The binder covered a target surface made of a loop and the start of a helix, with exposed hydrophobic side chains bordered by polar and charged ones. The target was transglycosylase SLT domain 1 from an uncultured Caudovirales phage, and the starting design was an 84-residue minibinder. All structures and outcomes were computed rather than measured, so each statement about binding is a prediction from a modeled interface.

Target: MPAHTEAATRGDCPQHHAILKRYGLPPKIFGPIAYRESRCSFTSISAIRKSTGRPDVGLLQIQGSWKTVTHRVCRLKPNENHIVALTRPDCQLRVAAYLYADGKGLGHWRATSGTHG

Starting design: DERMVTVPADTAEAAARAFPDPDERALAREGVRRLLASPEYARQPHRIRSFEAETPRGRLRVYIFPVRDEDGRPRLLLIPEILR

In the starting model, the binder's third and fourth strands supplied most contacts. Binder Phe65 lay against target Ile45, Ile83, Val84 and Thr87, while binder Arg68 and Ile82 made backbone hydrogen bonds to target Ile48 and Asn79, respectively. All mutations were in the binder.

## Variant 1

Scoring E2V, I64R and I82V together suggested much poorer binding than for the starting design. Binder Glu2, in the N-terminal loop, had grazed target Arg54, Ile64 in the third strand had no lasting contact, and Ile82 in the fourth bonded through its backbone. The variant could not be placed reliably on the target. Arginine at position 64 may have disturbed the fold, but no single mutation could be blamed.

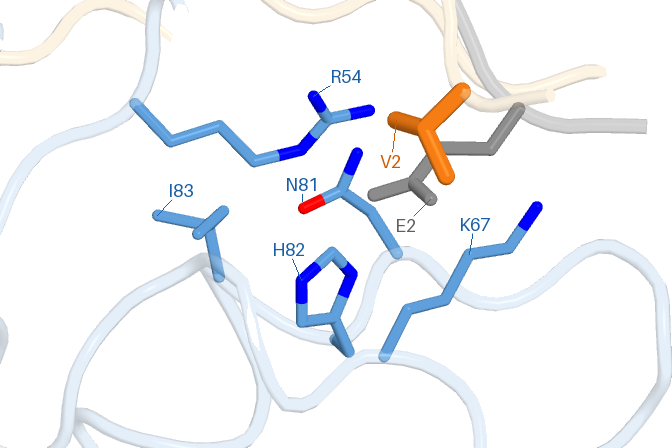
E2V near target Arg54, Lys67 and His82, with the old side chain in gray, the new one in orange and target residues in blue. Here and below, any dashes link polar atoms that lie close in one sampled model; the discussion ignores those that don't recur across predictions.

## Variant 2

Against the target, F65W with E70T made for a worse predicted binder. Binder Trp65 kept the hydrophobic partners of phenylalanine. Binder Glu70, in a loop, had rested against target Lys50 and hydrogen-bonded to its backbone, whereas the shorter threonine only brushed target Ile48. Losing Lys50 was a plausible cause, although the larger ring may also have fitted less well.

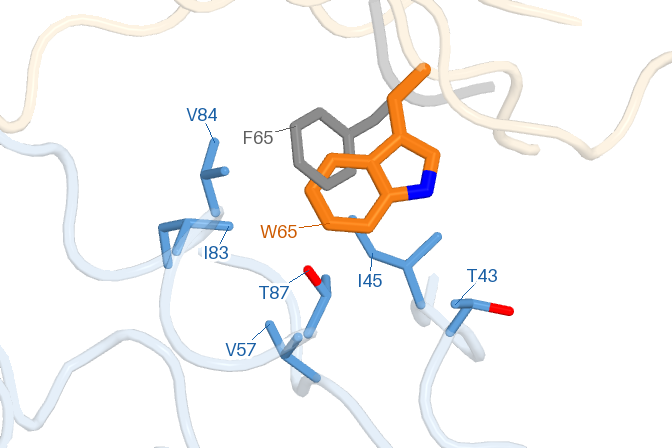
F65W among target Ile45, Ile83, Val84 and Thr87.

## Variant 3

The modeled interaction between the target and the F65Y, E70Q variant suffered. Binder Tyr65 lost target Ile83, and Gln70 only skimmed target Ile48 and Lys50. The hydrogen bond from binder Glu81 to the backbone of target Asn81 also disappeared. A hydroxyl may be unwelcome in this hydrophobic patch, and glutamine lacks the charge that complements lysine.

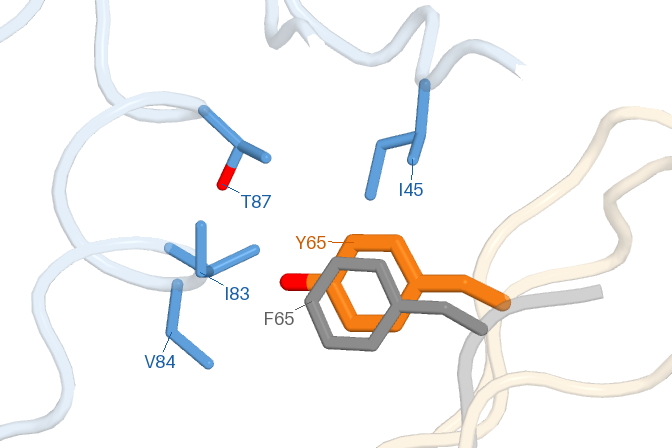
F65Y with target Ile45, Ile83, Val84 and Thr87.

## Variant 4

For the Y63I, L83Y variant, predicted affinity declined sharply. Binder Tyr63, in the third strand, had covered target Val84, while Leu83 in the fourth had lightly touched target Asn79. No dependable complex emerged. Isoleucine may have been too short to replace the ring, though the two mutations were not separated.

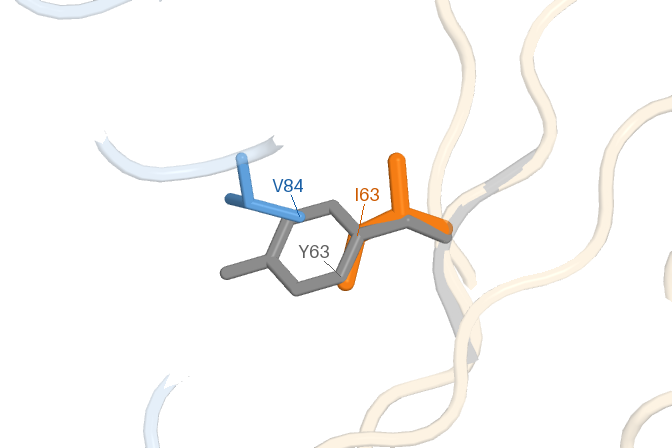
Y63I beside target Val84.

## Variant 5

With D1R and E81K, predicted binding came out far weaker than for the best design so far. Binder Asp1 had no persistent contact, but Glu81 in the fourth strand had lain along target Glu80 and bonded to the backbone of target Asn81. The binding mode became uncertain. Although lysine might seem a good partner for Glu80, it cannot accept a hydrogen bond as a carboxylate does, which may have mattered more.

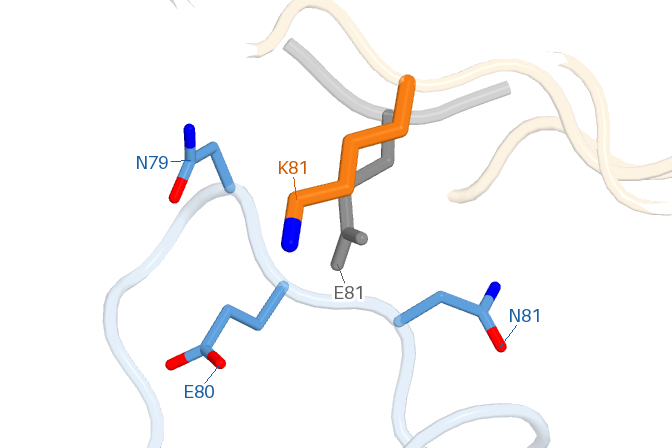
E81K near target Asn79, Glu80 and Asn81.

## Variant 6

Following V67I, R68K and E81F, the target was expected to be bound less well than by the best design so far. In the binder's third strand, Ile67 kept target Ile45 but lost Ile48, and Lys68 lacked the backbone hydrogen bond to that residue. Binder Phe81 spread over target Asn79, Glu80 and Asn81 without the former hydrogen bond. Binder Leu77 gained target Ile48, but Met4 and Ile79 lost contacts, so the added hydrophobic bulk apparently did not compensate.

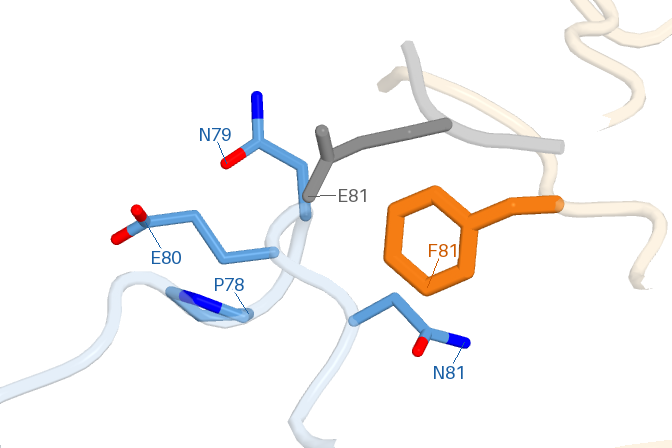
E81F against target Asn79, Glu80 and Asn81.

## Variant 7

Scoring T6I with R75A suggested better binding. Binder Thr6, in the first strand, had scarcely reached target Ile48, whereas isoleucine settled against it. Position 75, in the fourth strand, made no sustained contact with either side chain. Binder Glu2, Arg68 and Glu70 also gained target His82, Ala47 and Ile48, respectively. Fuller burial of Ile48 was the likeliest explanation, although T6I was not tested alone. Both mutations were carried forward.

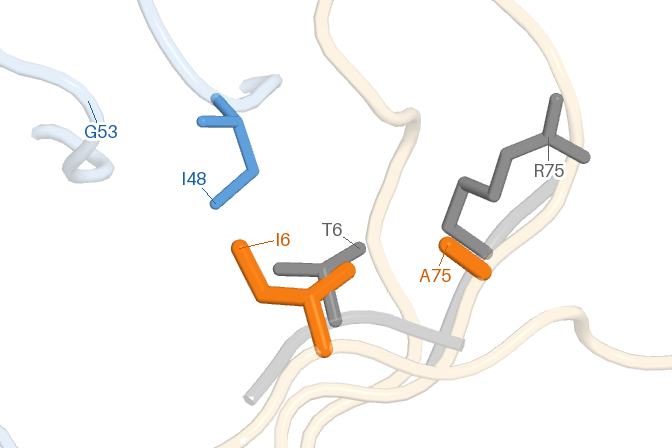
T6I and R75A, with target Ile48 and Gly53.

## Variant 8

Against the target, M4E with P8S made for a worse predicted binder than variant 7, now the best design so far. Binder Met4, in the N-terminal loop, had leaned on target Ile83. Glutamate gave up that contact for a salt bridge with target Arg54 and a hydrogen bond to target Asn81. Meanwhile, binder Glu2 lost its own bridge to Arg54 and its contact with target His82, and paired with target Lys67. Position 8 remained off the interface, but removing its proline may have loosened the first strand.

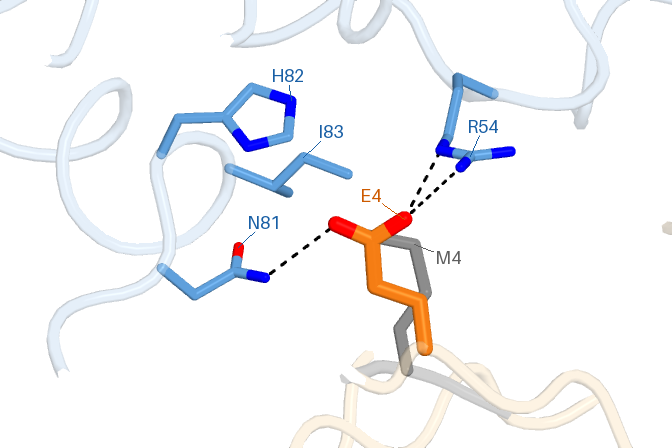
M4E with target Arg54, Asn81, His82 and Ile83.

## Variant 9

The modeled interaction between the target and the M4E, T11D, Q44G variant was essentially unaffected. Binder Glu4 again engaged target Arg54 and Asn81, this time keeping Ile83, while binder Glu2 again lost Arg54 and His82. Loop positions 11 and 44 had no regular target partners before or after. One salt bridge had seemingly been traded for another.

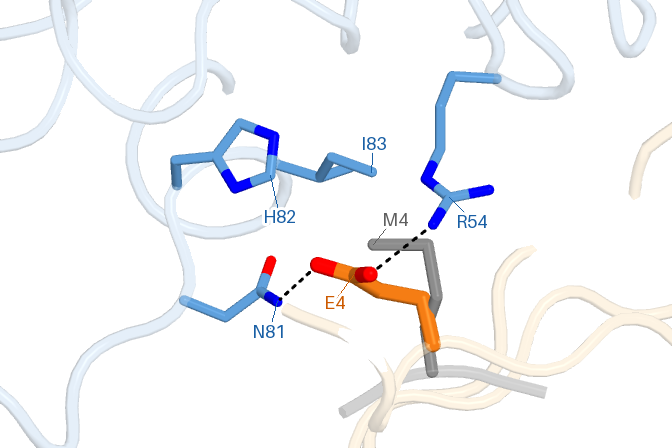
M4E near target Arg54, Asn81 and Ile83.

## Variant 10

For the M4K, E70M, L77R variant, computed affinity fell steeply. Binder Met4 had contacted target Ile83, Glu70 had met target Ile48 and Lys50, and Leu77 in the fourth strand had rested on target Pro55. The complex could not be modeled with confidence. Adding two positive charges and removing a negative one probably suited a surface bearing Lys50 and Arg54 poorly.

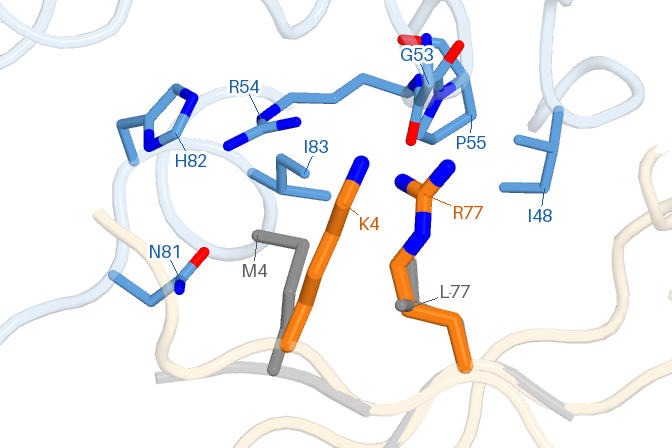
L77R and M4K laid onto the earlier design's pose, near target Ile48, Arg54, Pro55 and Ile83.

## Variant 11

With M4E and L76F, predicted binding came out about equal to that of the best design so far. Binder Glu4 bridged to target Arg54, hydrogen-bonded to Asn81 and retained methionine's contact with Ile83. Position 76, in the fourth strand, stayed clear of the target. Binder Glu2 once more lost target Arg54 and His82, possibly canceling the gain.

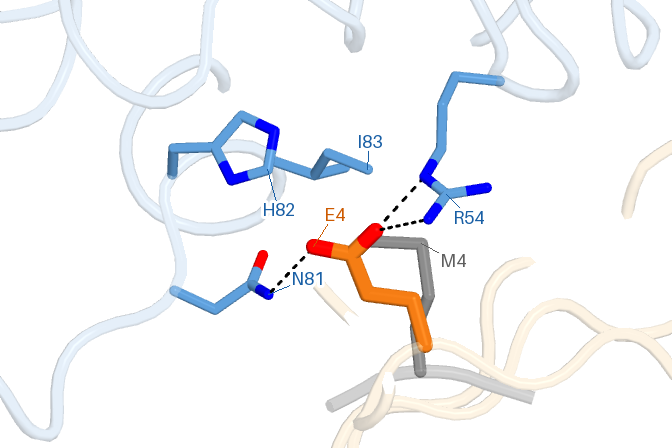
M4E beside target Arg54, Asn81 and Ile83.

## Variant 12

Following Y63W and R68E, the target was predicted to be bound worse than by the best design so far. Binder Trp63 still covered target Val84, and Glu68 preserved both the contact with target Ala47 and the backbone hydrogen bond to target Ile48. These unchanged contacts did not explain the decline.

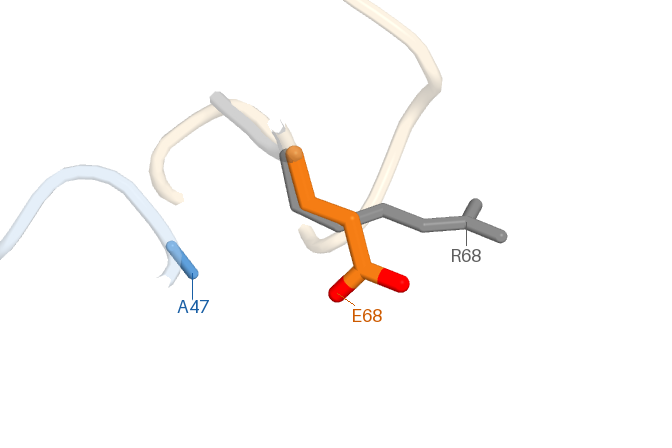
R68E next to target Ala47.

## Variant 13

Scoring E2I, M4D and Y63F suggested far poorer binding. Binder Glu2 had been salt-bridged to target Arg54 and had touched Lys67 and His82, while binder Met4 and Tyr63 had covered target Ile83 and Val84, respectively. No trustworthy arrangement was found. Isoleucine could not keep the salt bridge, and aspartate may have been too short to take it over. The part played by the missing tyrosine hydroxyl was unknown.

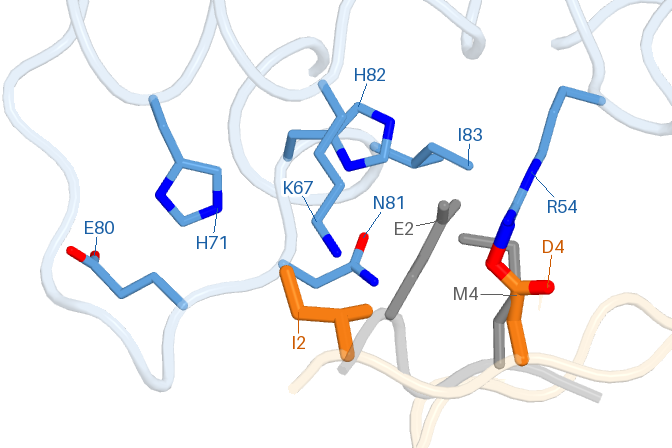
E2I and M4D near target Arg54, Lys67, His82 and Ile83.

## Variant 14

Against the target, R3N, V67T and E70D made for a much worse predicted binder. Binder Asn3 lost arginine's faint contact with target Asn81. Binder Thr67 hydrogen-bonded to the backbone of target Ser46 instead of covering Ile48, and the shorter Asp70 kept target Lys50 but also lost Ile48. Contacts with target Ile45, Ala47 and Ile83 thinned, and binder Glu81 came close to the like-charged target Glu80. A new hydrogen bond seemed poor compensation for the lost hydrophobic cover.

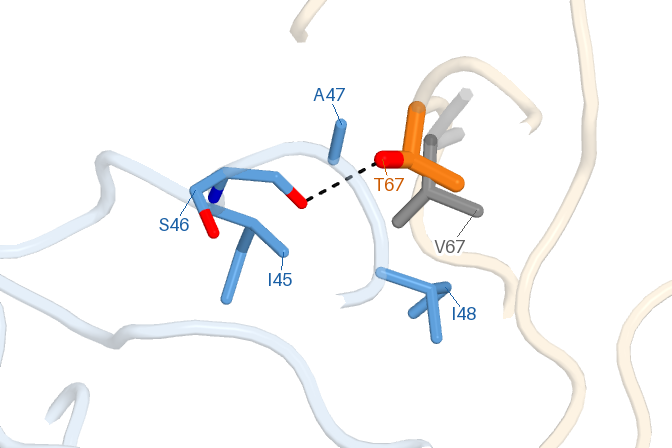
V67T along target Ile45, Ser46, Ala47 and Ile48.

## Variant 15

The modeled interaction between the target and the M4E, T11D, L76F variant benefited. Binder Glu4 kept target Ile83 while adding the salt bridge to Arg54 and the hydrogen bond to Asn81. Binder Glu2 lost target His82, but no loss of its Arg54 bridge was seen, unlike in the earlier M4E variants. That difference may have let the new bonds count as a net gain. Binder Asp11 and Phe76 made no lasting target contacts, so why this combination outperformed variants 9 and 11 remained uncertain. All three mutations were carried forward.

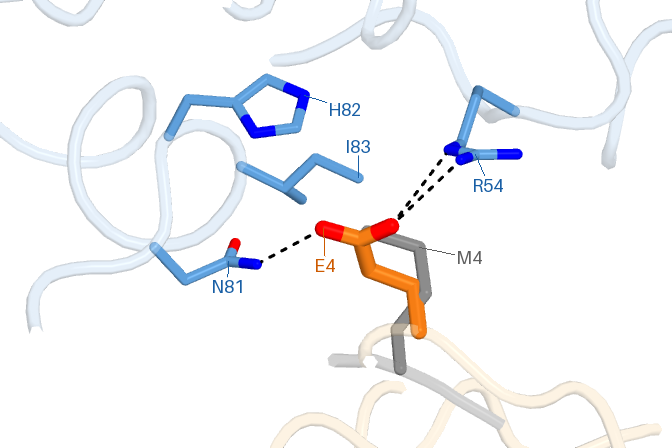
M4E among target Arg54, Asn81, His82 and Ile83.

## Variant 16

For the R3E, E4S, D21S variant, predicted affinity declined relative to variant 15, now the best design so far. Binder loop positions 3 and 21 were without stable contacts before and after. Binder Ser4 only grazed target Arg54, losing the salt bridge, the hydrogen bond to Asn81 and the contact with Ile83. Serine probably lacked both the reach and the charge for this site.

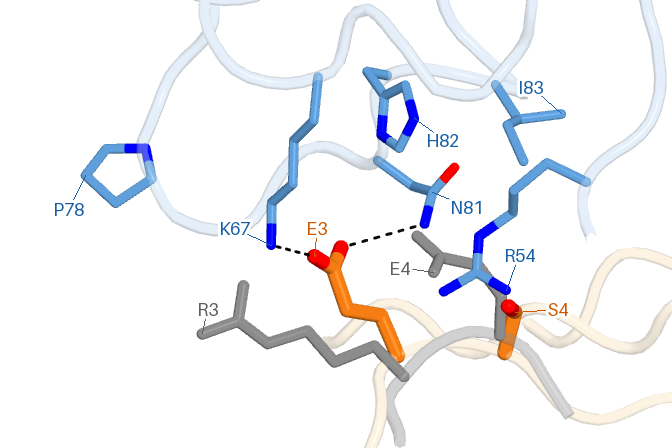
E4S and R3E near target Arg54, Asn81 and Ile83.

## Variant 17

With E4Q and E70S, computed binding came out weaker than for the best design so far. Binder Gln4, similar in length to glutamate but neutral, only brushed target Arg54 and Ile83 and no longer bonded to Asn81. Binder Ser70 kept target Lys50 but lost Ile48, and a new salt bridge from binder Asp71 to Lys50 did not offset these changes. The result was consistent with a need for charge at position 4, though E70S may have contributed.

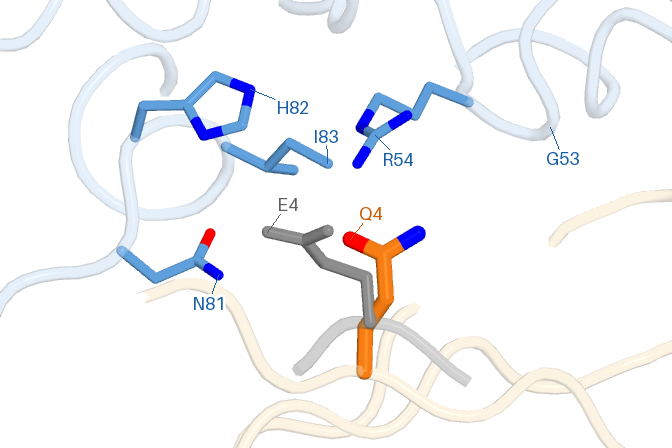
E4Q with target Arg54, Asn81 and Ile83.

## Overall best design

Variant 15 was the best design overall, carrying M4E, T6I, T11D, R75A and L76F. Its interface was modeled with confidence, and its predicted binding was far better than that of the starting design.

Final design: DEREVIVPADDAEAAARAFPDPDERALAREGVRRLLASPEYARQPHRIRSFEAETPRGRLRVYIFPVRDEDGRPAFLLIPEILR

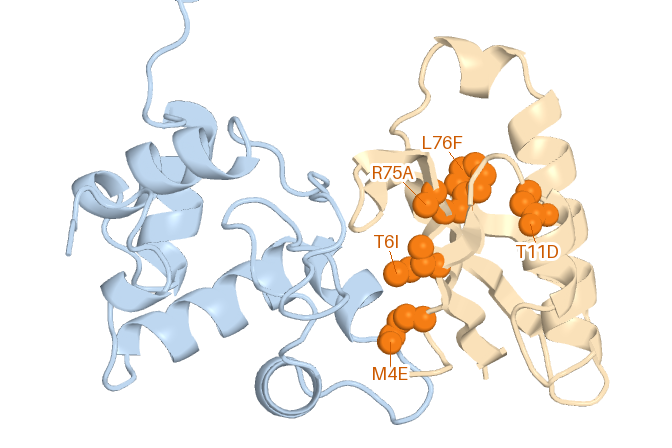
The final complex, with the target in pale blue, the binder in pale orange and the side chains that differ from the start as orange spheres.

## What the predictions favored

The predictions favored hydrophobic cover over the target's exposed aliphatic residues. Binder Phe65 sat at the center, against target Ile45, Ile83, Val84 and Thr87, supported by binder Ile48, Tyr63, Leu77 and Ile79. Binder Ile6 and Val67 covered target Ile48. Backbone hydrogen bonds from binder Arg68 and Ile82 to target Ile48 and Asn79 secured the strands.

At the rim, the models preferred glutamate: binder Glu4 for target Arg54 and Asn81, Glu70 for target Ile48 and Lys50, and Glu81 for the backbone of target Asn81. Glu4 accompanied a gain only when binder Glu2 was not seen to lose its bridge to Arg54.

Changes to avoid, by these predictions, included shortening or neutralizing those glutamates, adding positive charge near target Arg54, placing a polar residue at binder position 67, and altering the rings at binder positions 63 and 65. Because every variant combined mutations, these preferences remained inferences about individual positions.